Mutating a minibinder against a DUF6817 domain-containing protein

The target is a DUF6817 domain-containing protein from Pseudomonadota.

Target sequence: MNAAHAALLQKLDAHVTSHSRRALLDHLQGTHDLLVEWGNEPDICVAGLFHSIYGTYAFDKRSADMSMRDEIRDVIGAEAERLVDLFCVTDRRCFYEHLGESRFSLRDIVHDRDLDLDRNTLAALIEIEVANILDQIPHRSQKKAQRAAECYADAFTRSRDYISPAAAGAAERCFNAVLTEWGRFNGDRSI

Starting binder sequence: MRYLVVFMGLILQGDPRYIDYVYEFFEEKGEKEALKELKKAKNLEEFEDIAYELMKEYDEKNR

Folding the sequences together gives this model.
């Protein structure tokens, strides 16, 4: 994380906000690190680092509001901020209902409208969502990790045509480990 | 599993607002027995367990 990104996240209270039994900053850092590991372009990785700052369907603790958009764009770049905005405003149900289709509209729940996004933008948003979910699983109890695997494994397999091969492999390895004896055997290390 | 997946996301976040989503969901669907079961929960962990199974059953029944 560069110093300007760190300073912005501290200004937005990410280091003191709770998320997935951690500081929000730890989750944002972990999401970014997965996207880097998977070989994504810098704008996608930075979007992962900031992916929930305007709030999301699942996380309504807003670190910033849209009035800060110009300041955030100056720090992270216009393309990264565009992806962050889209990630925050879209209904995650649309992702999961339409995975496997050649294209689909997303629902903007903030402005109550449908978005017809190009394939590269959809792919970036889905890649970030995979990183978002996978970052959280190791920090939850064995029961929650197993439930997450039950819910997401098929969805992320159906996402293979949108996401990087590295992301798909990471998801498969994560969920296979959780659903096998290995996950149950190591359950006493969960929090 | 389109509904369960969304609720699982809320569970992972640890934001208790998923309680509102679960009640609103079953109220909208008219699932009176599900609402009755949810009210038996004595804490968040029991609520989560009951809600997960009810939502899983709903998704399976309504494929």
């Amino acid at each position: 994380m560069n110093a300007a990104h760190a300073a912005l996240l501290q200004k937005l209270d990410a280091h003191v906000t709770s998320h997935s039994r951690r500081a929000l900053l730890d989750h944002l850092q972990g999401t970014h690190d997965l996207l880097v590991e998977w070989g994504n372009e810098p704008d996608i990785c930075v979007a992962g680092l900031f992916h929930s700052i305007y709030g999301t369907y699942a996380f309504d603790k807003r670190s910033a509001d849209m009035s800060m958009r110009d300041e955030i764009r100056d720090v992270i770049g216009a393309e990264a901020e565009r992806l962050v905005d889209l990630f925050c405003v879209t209904d995650r149900r649309c992702f999961y209902e339409h995975l496997g289709e050649s294209r689909f509209s997303l629902r903007d729940i903030v402005h109550d409208r449908d978005l017809d996004l190009d394939r590269n933008t959809l792919a970036a948003l889905i890649e970030i969502e995979v990183a978002n979910i996978l970052d959280q699983i190791p920090h939850r109890s064995q029961k929650k990790a197993q439930r997450a695997a039950e819910c997401y494994a098929d969805a992320f397999t159906r996402s293979r045509d949108y996401i990087s091969p590295a992301a798909a492999g990471a998801a498969e390895r994560c969920f296979n480990a959780v659903l096998t004896e290995w996950g149950r055997f190591n359950g006493d290390r969960s929090i | 599993m389109r509904y369960l997946v969304v609720f699982m996301g809320l569970i992972l976040q640890g934001d208790p607002r998923y309680i509102d989503y679960v009640y609103e969901f079953f109220e909208e669907k008219g699932e009176k027995e599900a609402l009755k079961e949810l009210k038996k929960a004595k804490n968040l962990e029991e609520f989560e367990d009951i809600a997960y199974e009810l939502m899983k059953e709903y998704d399976e029944k309504n494929r």

All structures and binding outcomes here are predicted, not measured.

1. Problem: Is the L12F mutant predicted to bind more poorly than the baseline, here the starting design? Solution: Yes, more poorly. Binder Leu12, in helix 1, rests against target Ile133, Gln136, Arg140 and Ala148. Phenylalanine keeps these neighbours and adds target Ile137, but binder Arg2 leaves target Glu97 and binder Glu48 loses its salt bridge to target Arg147. The larger ring may fit only at a cost elsewhere.

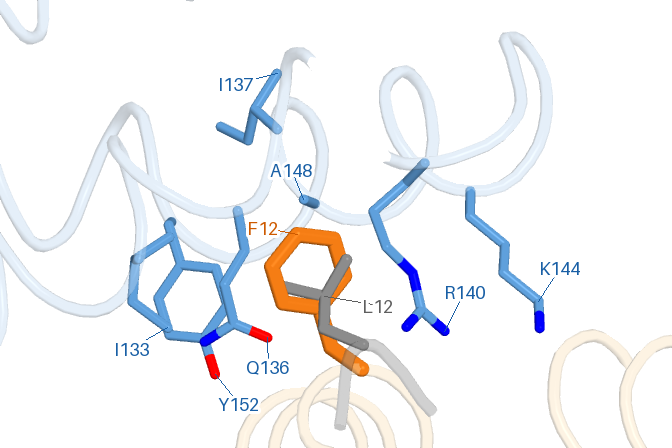
L12F near target Ile133, Gln136, Ile137 and Arg140, with the old side chain gray, the new one orange and target residues blue. Dashes in these pictures mark polar contacts in a single prediction; the text follows the consensus of the predictions, so the two can differ.

2. Problem: Does M8L+R17H+D49S improve predicted binding, or is it a liability? Solution: It is a large liability. Binder position 8 loses target Ala148, and position 17 shifts from target Asp60 to Lys61. In helix 4, binder Ser49 only hydrogen-bonds to target Lys143 and Arg147, where aspartate made salt bridges. Losing charge beside this basic patch is a plausible cause, though no mutation is tested alone.

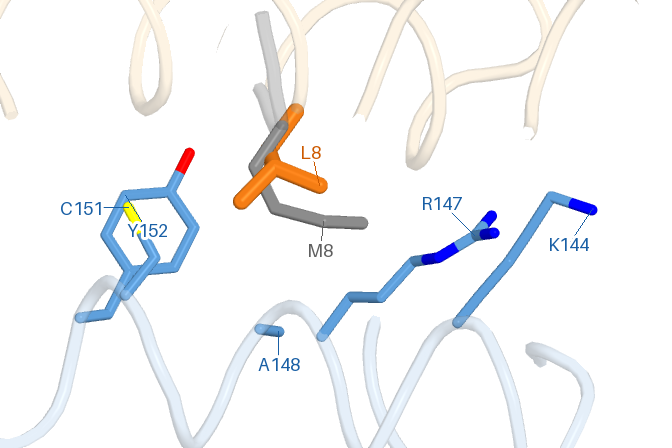
M8L near target Arg147, Ala148, Cys151 and Tyr152.

3. Problem: Is binding expected to get worse or better with V6T+M8A+L10I? Solution: Worse, most likely. The binder shifts, and its small Ala8 reaches only target Cys151, giving up Arg147, Ala148 and Tyr152. Binder Thr6 loses target Arg93, while binder Ile10 adds target Phe59. Together, the mutations seem to leave helix 1 less well packed.

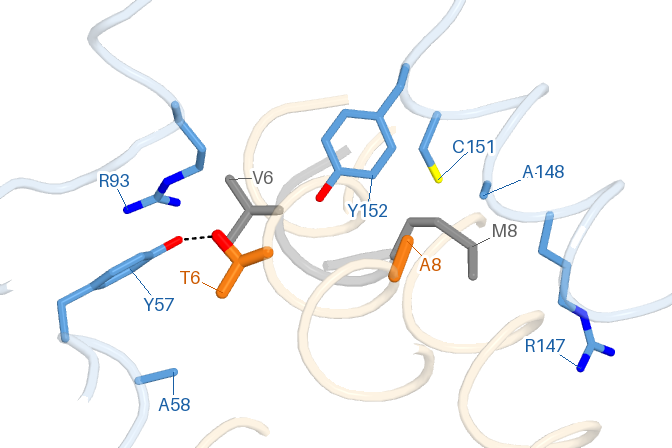
M8A and V6T near target Tyr57, Arg93, Arg147 and Cys151.

4. Problem: Which word fits the predicted binding of R2K+E45V, stronger or weaker? Solution: Weaker. Binder position 2 moves from target Glu97 to Arg93, a neighbour of like charge. Binder Val45 cannot make glutamate's salt bridge to target Lys143 and finds no lasting partner. Either change could explain the decline.

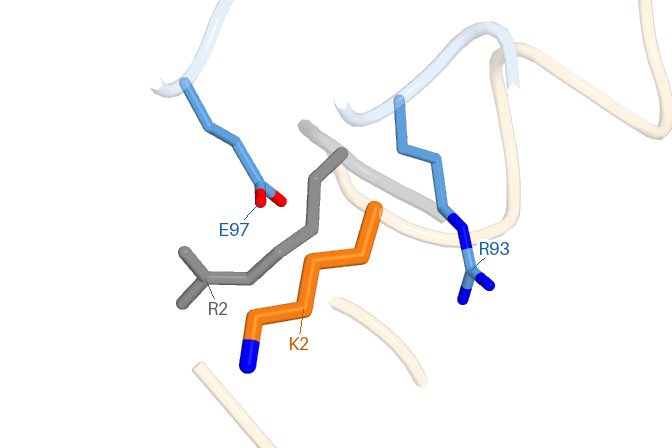
R2K near target Arg93 and Glu97.

5. Problem: Is L10A+E48D+K56R modelled as a poorer binder than the baseline? Solution: No, about equivalent. Binder position 10 trades target Ala58 for Phe59. Binder Asp48 bridges to target Lys144 but no longer Arg147, and binder Arg56 only grazes target Glu150. Other salt bridges may compensate: binder Glu53 takes up target Arg147, and binder Glu45 switches from target Lys143 to Lys144. The starting design remains the baseline.

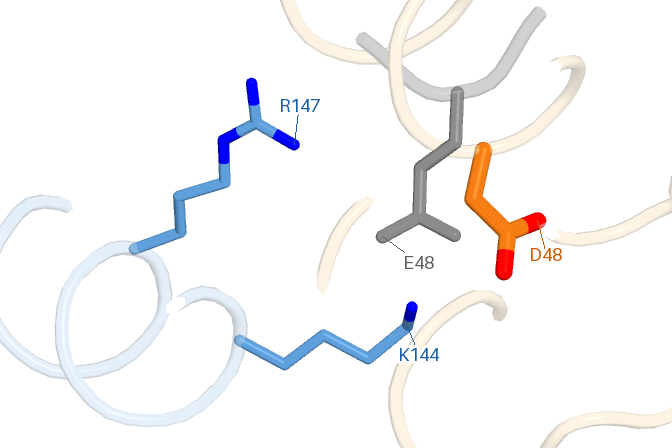
E48D near target Lys144 and Arg147.

6. Problem: Does V5L+Q13N help predicted binding, or is it a liability? Solution: It helps, and becomes the baseline. Binder Gln13 lies by target His19 and Ser20, whereas Asn13, in a shifted pose, meets target Arg92 and hydrogen-bonds to Tyr96, Glu129 and Asn132. Its short amide can both donate and accept hydrogen bonds, which probably suits this polar site. Binder Leu5 keeps valine's packing against target Tyr96, Cys151 and Tyr152, but loses a backbone hydrogen bond to Tyr152. Neither mutation can be credited alone.

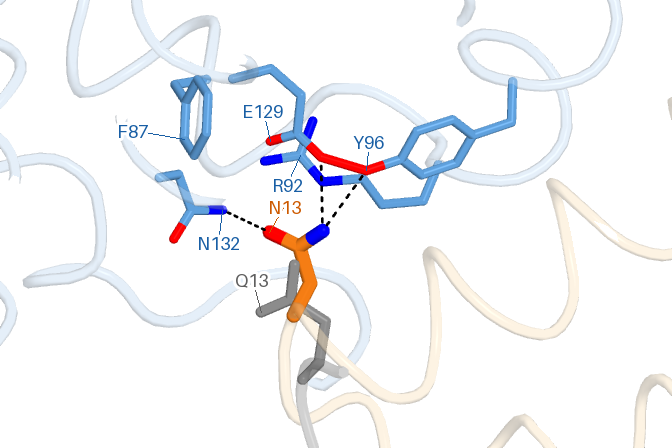
Q13N near target Arg92, Tyr96, Glu129 and Asn132, with the old binder laid onto the new pose.

7. Problem: Does computed binding get worse or better with E45A? Solution: Worse, most likely. Alanine removes the salt bridge from binder Glu45 to target Lys143, and binder Asp15 also leaves target Tyr57. This single mutation suggests that a negative charge at position 45 helps beside the target's lysines.

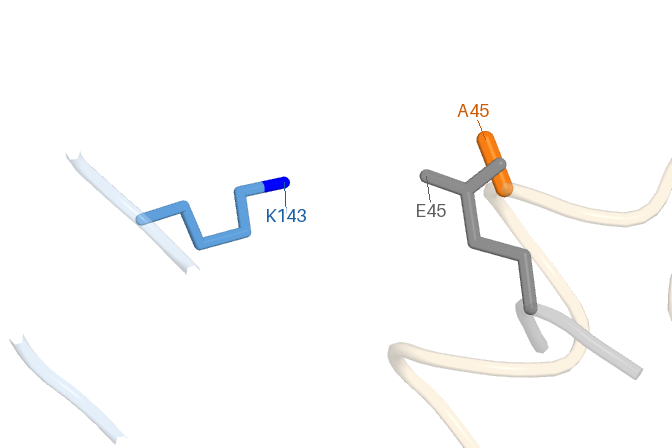
E45A near target Lys143.

8. Problem: Is R17M+E48Y predicted to be a stronger or weaker binder? Solution: Weaker. In helix 2, binder position 17 leaves target Tyr57 and only brushes Ala58. Binder Tyr48 lies against target Lys144 and Arg147 but lacks glutamate's salt bridge to Lys144. An aromatic ring may be a poor substitute for that charge, though the two mutations' effects cannot be separated.

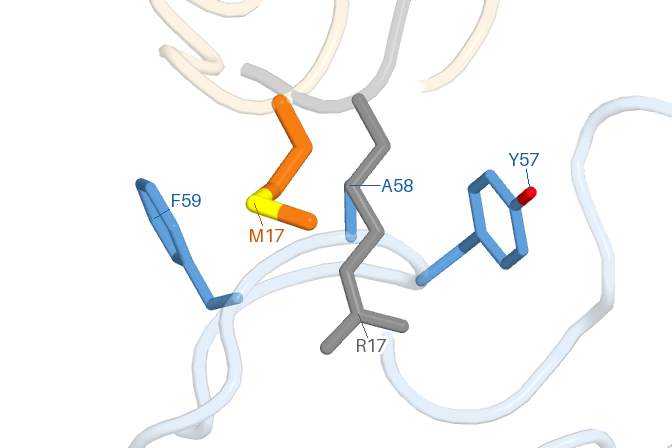
R17M near target Tyr57, Ala58 and Phe59.

9. Problem: Is R2L+G9V+L12Q expected to bind more poorly than the baseline? Solution: Yes, far more poorly. Binder Gln12 makes only faint contact where leucine nestles among target Ile133, Arg140 and Tyr152, and binder Leu2 scarcely reaches target Glu97. Binder Val9 puts a side chain against target Arg92 and Tyr152, losing glycine's backbone hydrogen bond to Tyr152. The pose shifts, perhaps through crowding at position 9 and lost hydrophobic packing at 12.

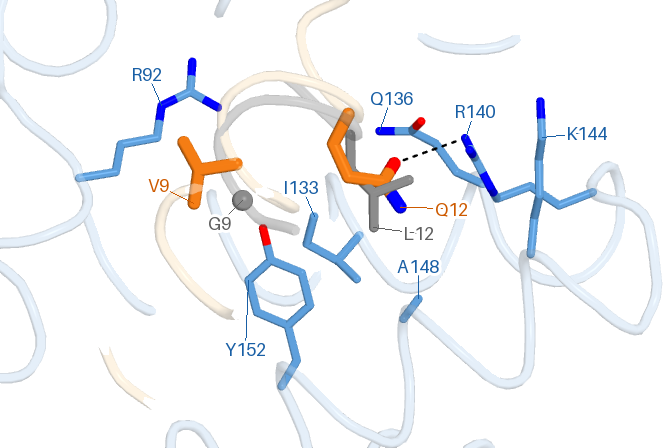
L12Q and G9V near target Arg92, Ile133, Arg140 and Tyr152.

10. Problem: Is R2K+V6T+L10I an improvement or a liability for predicted binding? Solution: A large liability. Binder position 6 leaves target Arg93, Tyr96 and Glu97 for Tyr57, and position 10 leaves target Arg92 and Arg93 for Ala58. Binder Lys2 makes little contact. Although unmutated, binder Asn13 loses its hydrogen bonds to target Tyr96 and Glu129, suggesting that its fit depends on the rest of helix 1.

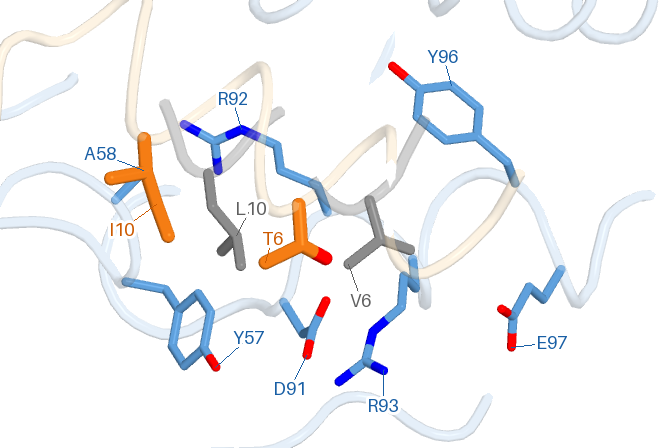
V6T and L10I near target Tyr57, Ala58, Arg92 and Arg93.

11. Problem: Does modelled binding get worse or better with R17S? Solution: Better, most likely, and R17S joins the baseline. Binder Arg17 leans on target Tyr57, whereas Ser17 makes a backbone hydrogen bond to target Arg93. Binder Glu24 gains a salt bridge to that arginine and binder Leu5 reaches target Leu99, though binder Gly9 loses its hydrogen bond to target Tyr152. Removing a long, positive side chain may let helix 2 approach target Arg93.

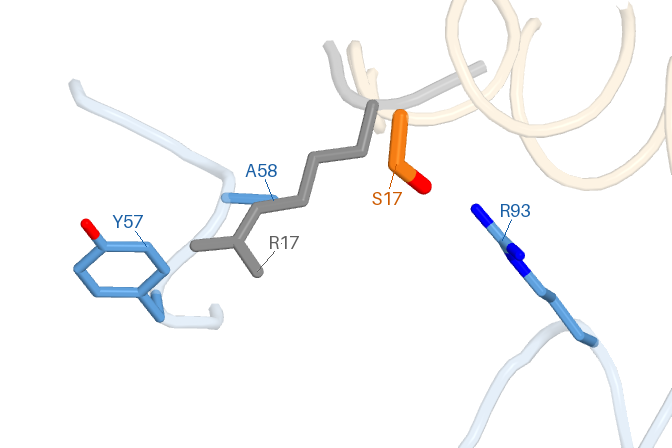
R17S near target Tyr57, Ala58 and Arg93.

12. Problem: Which describes the predicted binding of R2K+L4A+M8V, stronger or weaker? Solution: Stronger, and all three mutations enter the baseline. Binder Val8 keeps methionine's contacts with target Arg147 and Cys151 and adds Ala148. Binder position 2 exchanges a salt bridge to target Glu101 for contact with Glu97, while position 4 only skims target Cys151 before and after. Binder Leu12 gains a backbone hydrogen bond to target Arg140. Compact valine may seat the helix better, but its share is not isolated.

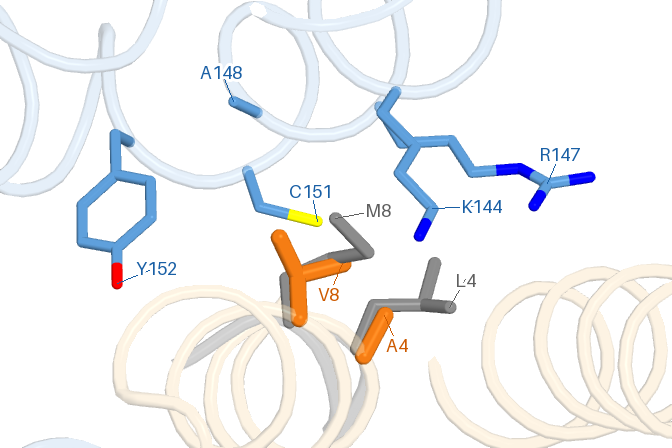
M8V and L4A near target Arg147, Ala148 and Cys151.

13. Problem: Is the G9K mutant computed to be a poorer binder than the baseline? Solution: Yes, far poorer. Binder Gly9 lightly touches target Tyr96 and Tyr152. Lysine forms a salt bridge to target Glu129 but brings its positive charge close to target Arg92. The binder shifts, pulling its Leu5 off target Leu99 and its Val6 off target Tyr96 and Glu97. Bulk and repulsion probably outweigh the new bridge.

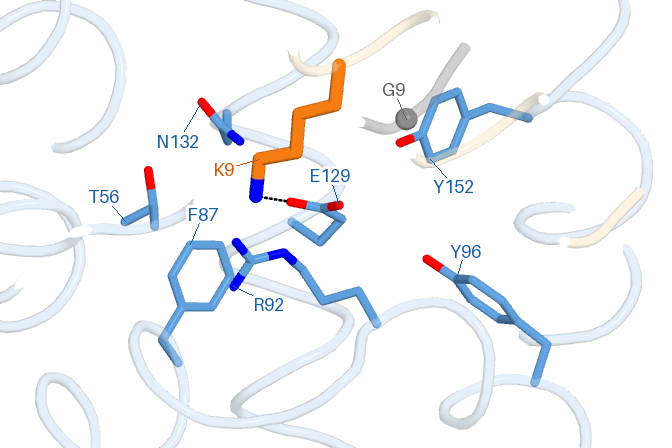
G9K near target Arg92, Tyr96, Glu129 and Tyr152.

14. Problem: Does L5V+P16E improve predicted binding, or is it a liability? Solution: It is a liability. The shorter binder Val5 still meets target Tyr96, Cys151 and Tyr152 but falls short of Leu99. Binder position 16 has no stable target contact as proline or glutamate. Lost packing is the visible explanation, though replacing proline could also alter helix 2.

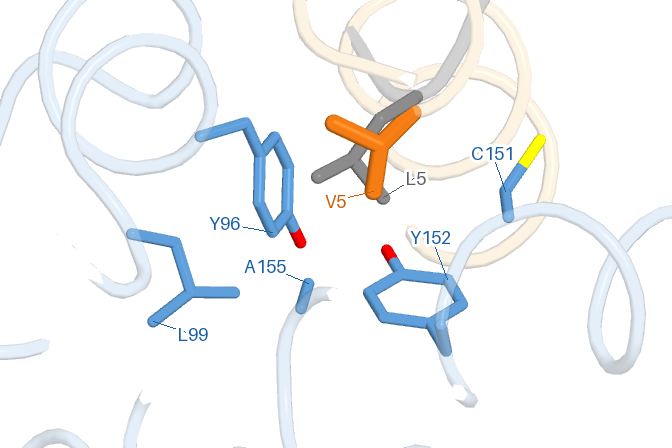
L5V near target Tyr96, Leu99, Cys151 and Tyr152.

15. Problem: Is binding expected to get worse or better with V6L+Y52F? Solution: Much worse, most likely. Binder Leu6 keeps target Arg93 but trades Tyr96 and Glu97 for Tyr57. Binder Phe52 stays against target Arg147 and Cys151 but lacks the hydroxyl to hydrogen-bond with Glu150. The salt bridge from binder Glu24 to target Arg93 also disappears. Either mutation, or both, may be responsible.

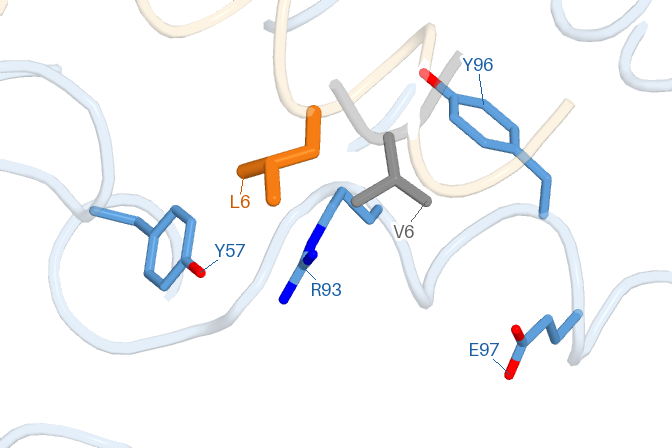
V6L near target Tyr57, Arg93, Tyr96 and Glu97.

The best design carries R2K+L4A+V5L+M8V+Q13N+R17S. It is predicted to bind far better than the starting design, and its interface is modelled with confidence.

Final binder sequence: MKYALVFVGLILNGDPSYIDYVYEFFEEKGEKEALKELKKAKNLEEFEDIAYELMKEYDEKNR

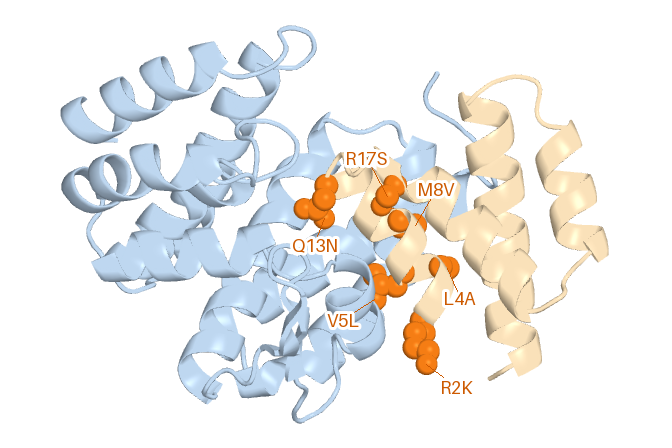
The final complex, with the target pale blue, the binder pale orange and side chains that differ from the start as orange spheres.

Against this target, the predictions favor a binder whose helix 1 carries closely fitted aliphatic side chains. Binder Leu5 lies against target Tyr96, Leu99, Cys151 and Tyr152; binder Val6 against target Arg93, Tyr96 and Glu97; binder Val8 against target Arg147, Ala148 and Cys151; and binder Leu12 against target Ile133 and Arg140. They also favor glycine at binder position 9, and asparagine at 13 to hydrogen-bond with target Tyr96 and Asn132.

In helix 2, the favored binder has a small serine at 17 and pairs its Glu24 with target Arg93. In helix 4, acidic residues at 45, 48 and 49 face target Lys143, Lys144 and Arg147, while binder Tyr52 and Lys56 engage target Glu150.

The predictions argue against bulk or positive charge at binder position 9, an aromatic ring at 12, and removing the acid at 45. With less certainty, because the mutations come in combinations, they also discourage threonine or leucine at 6, glutamine at 12, neutral residues at 48 or 49, and losing the hydroxyl at 52.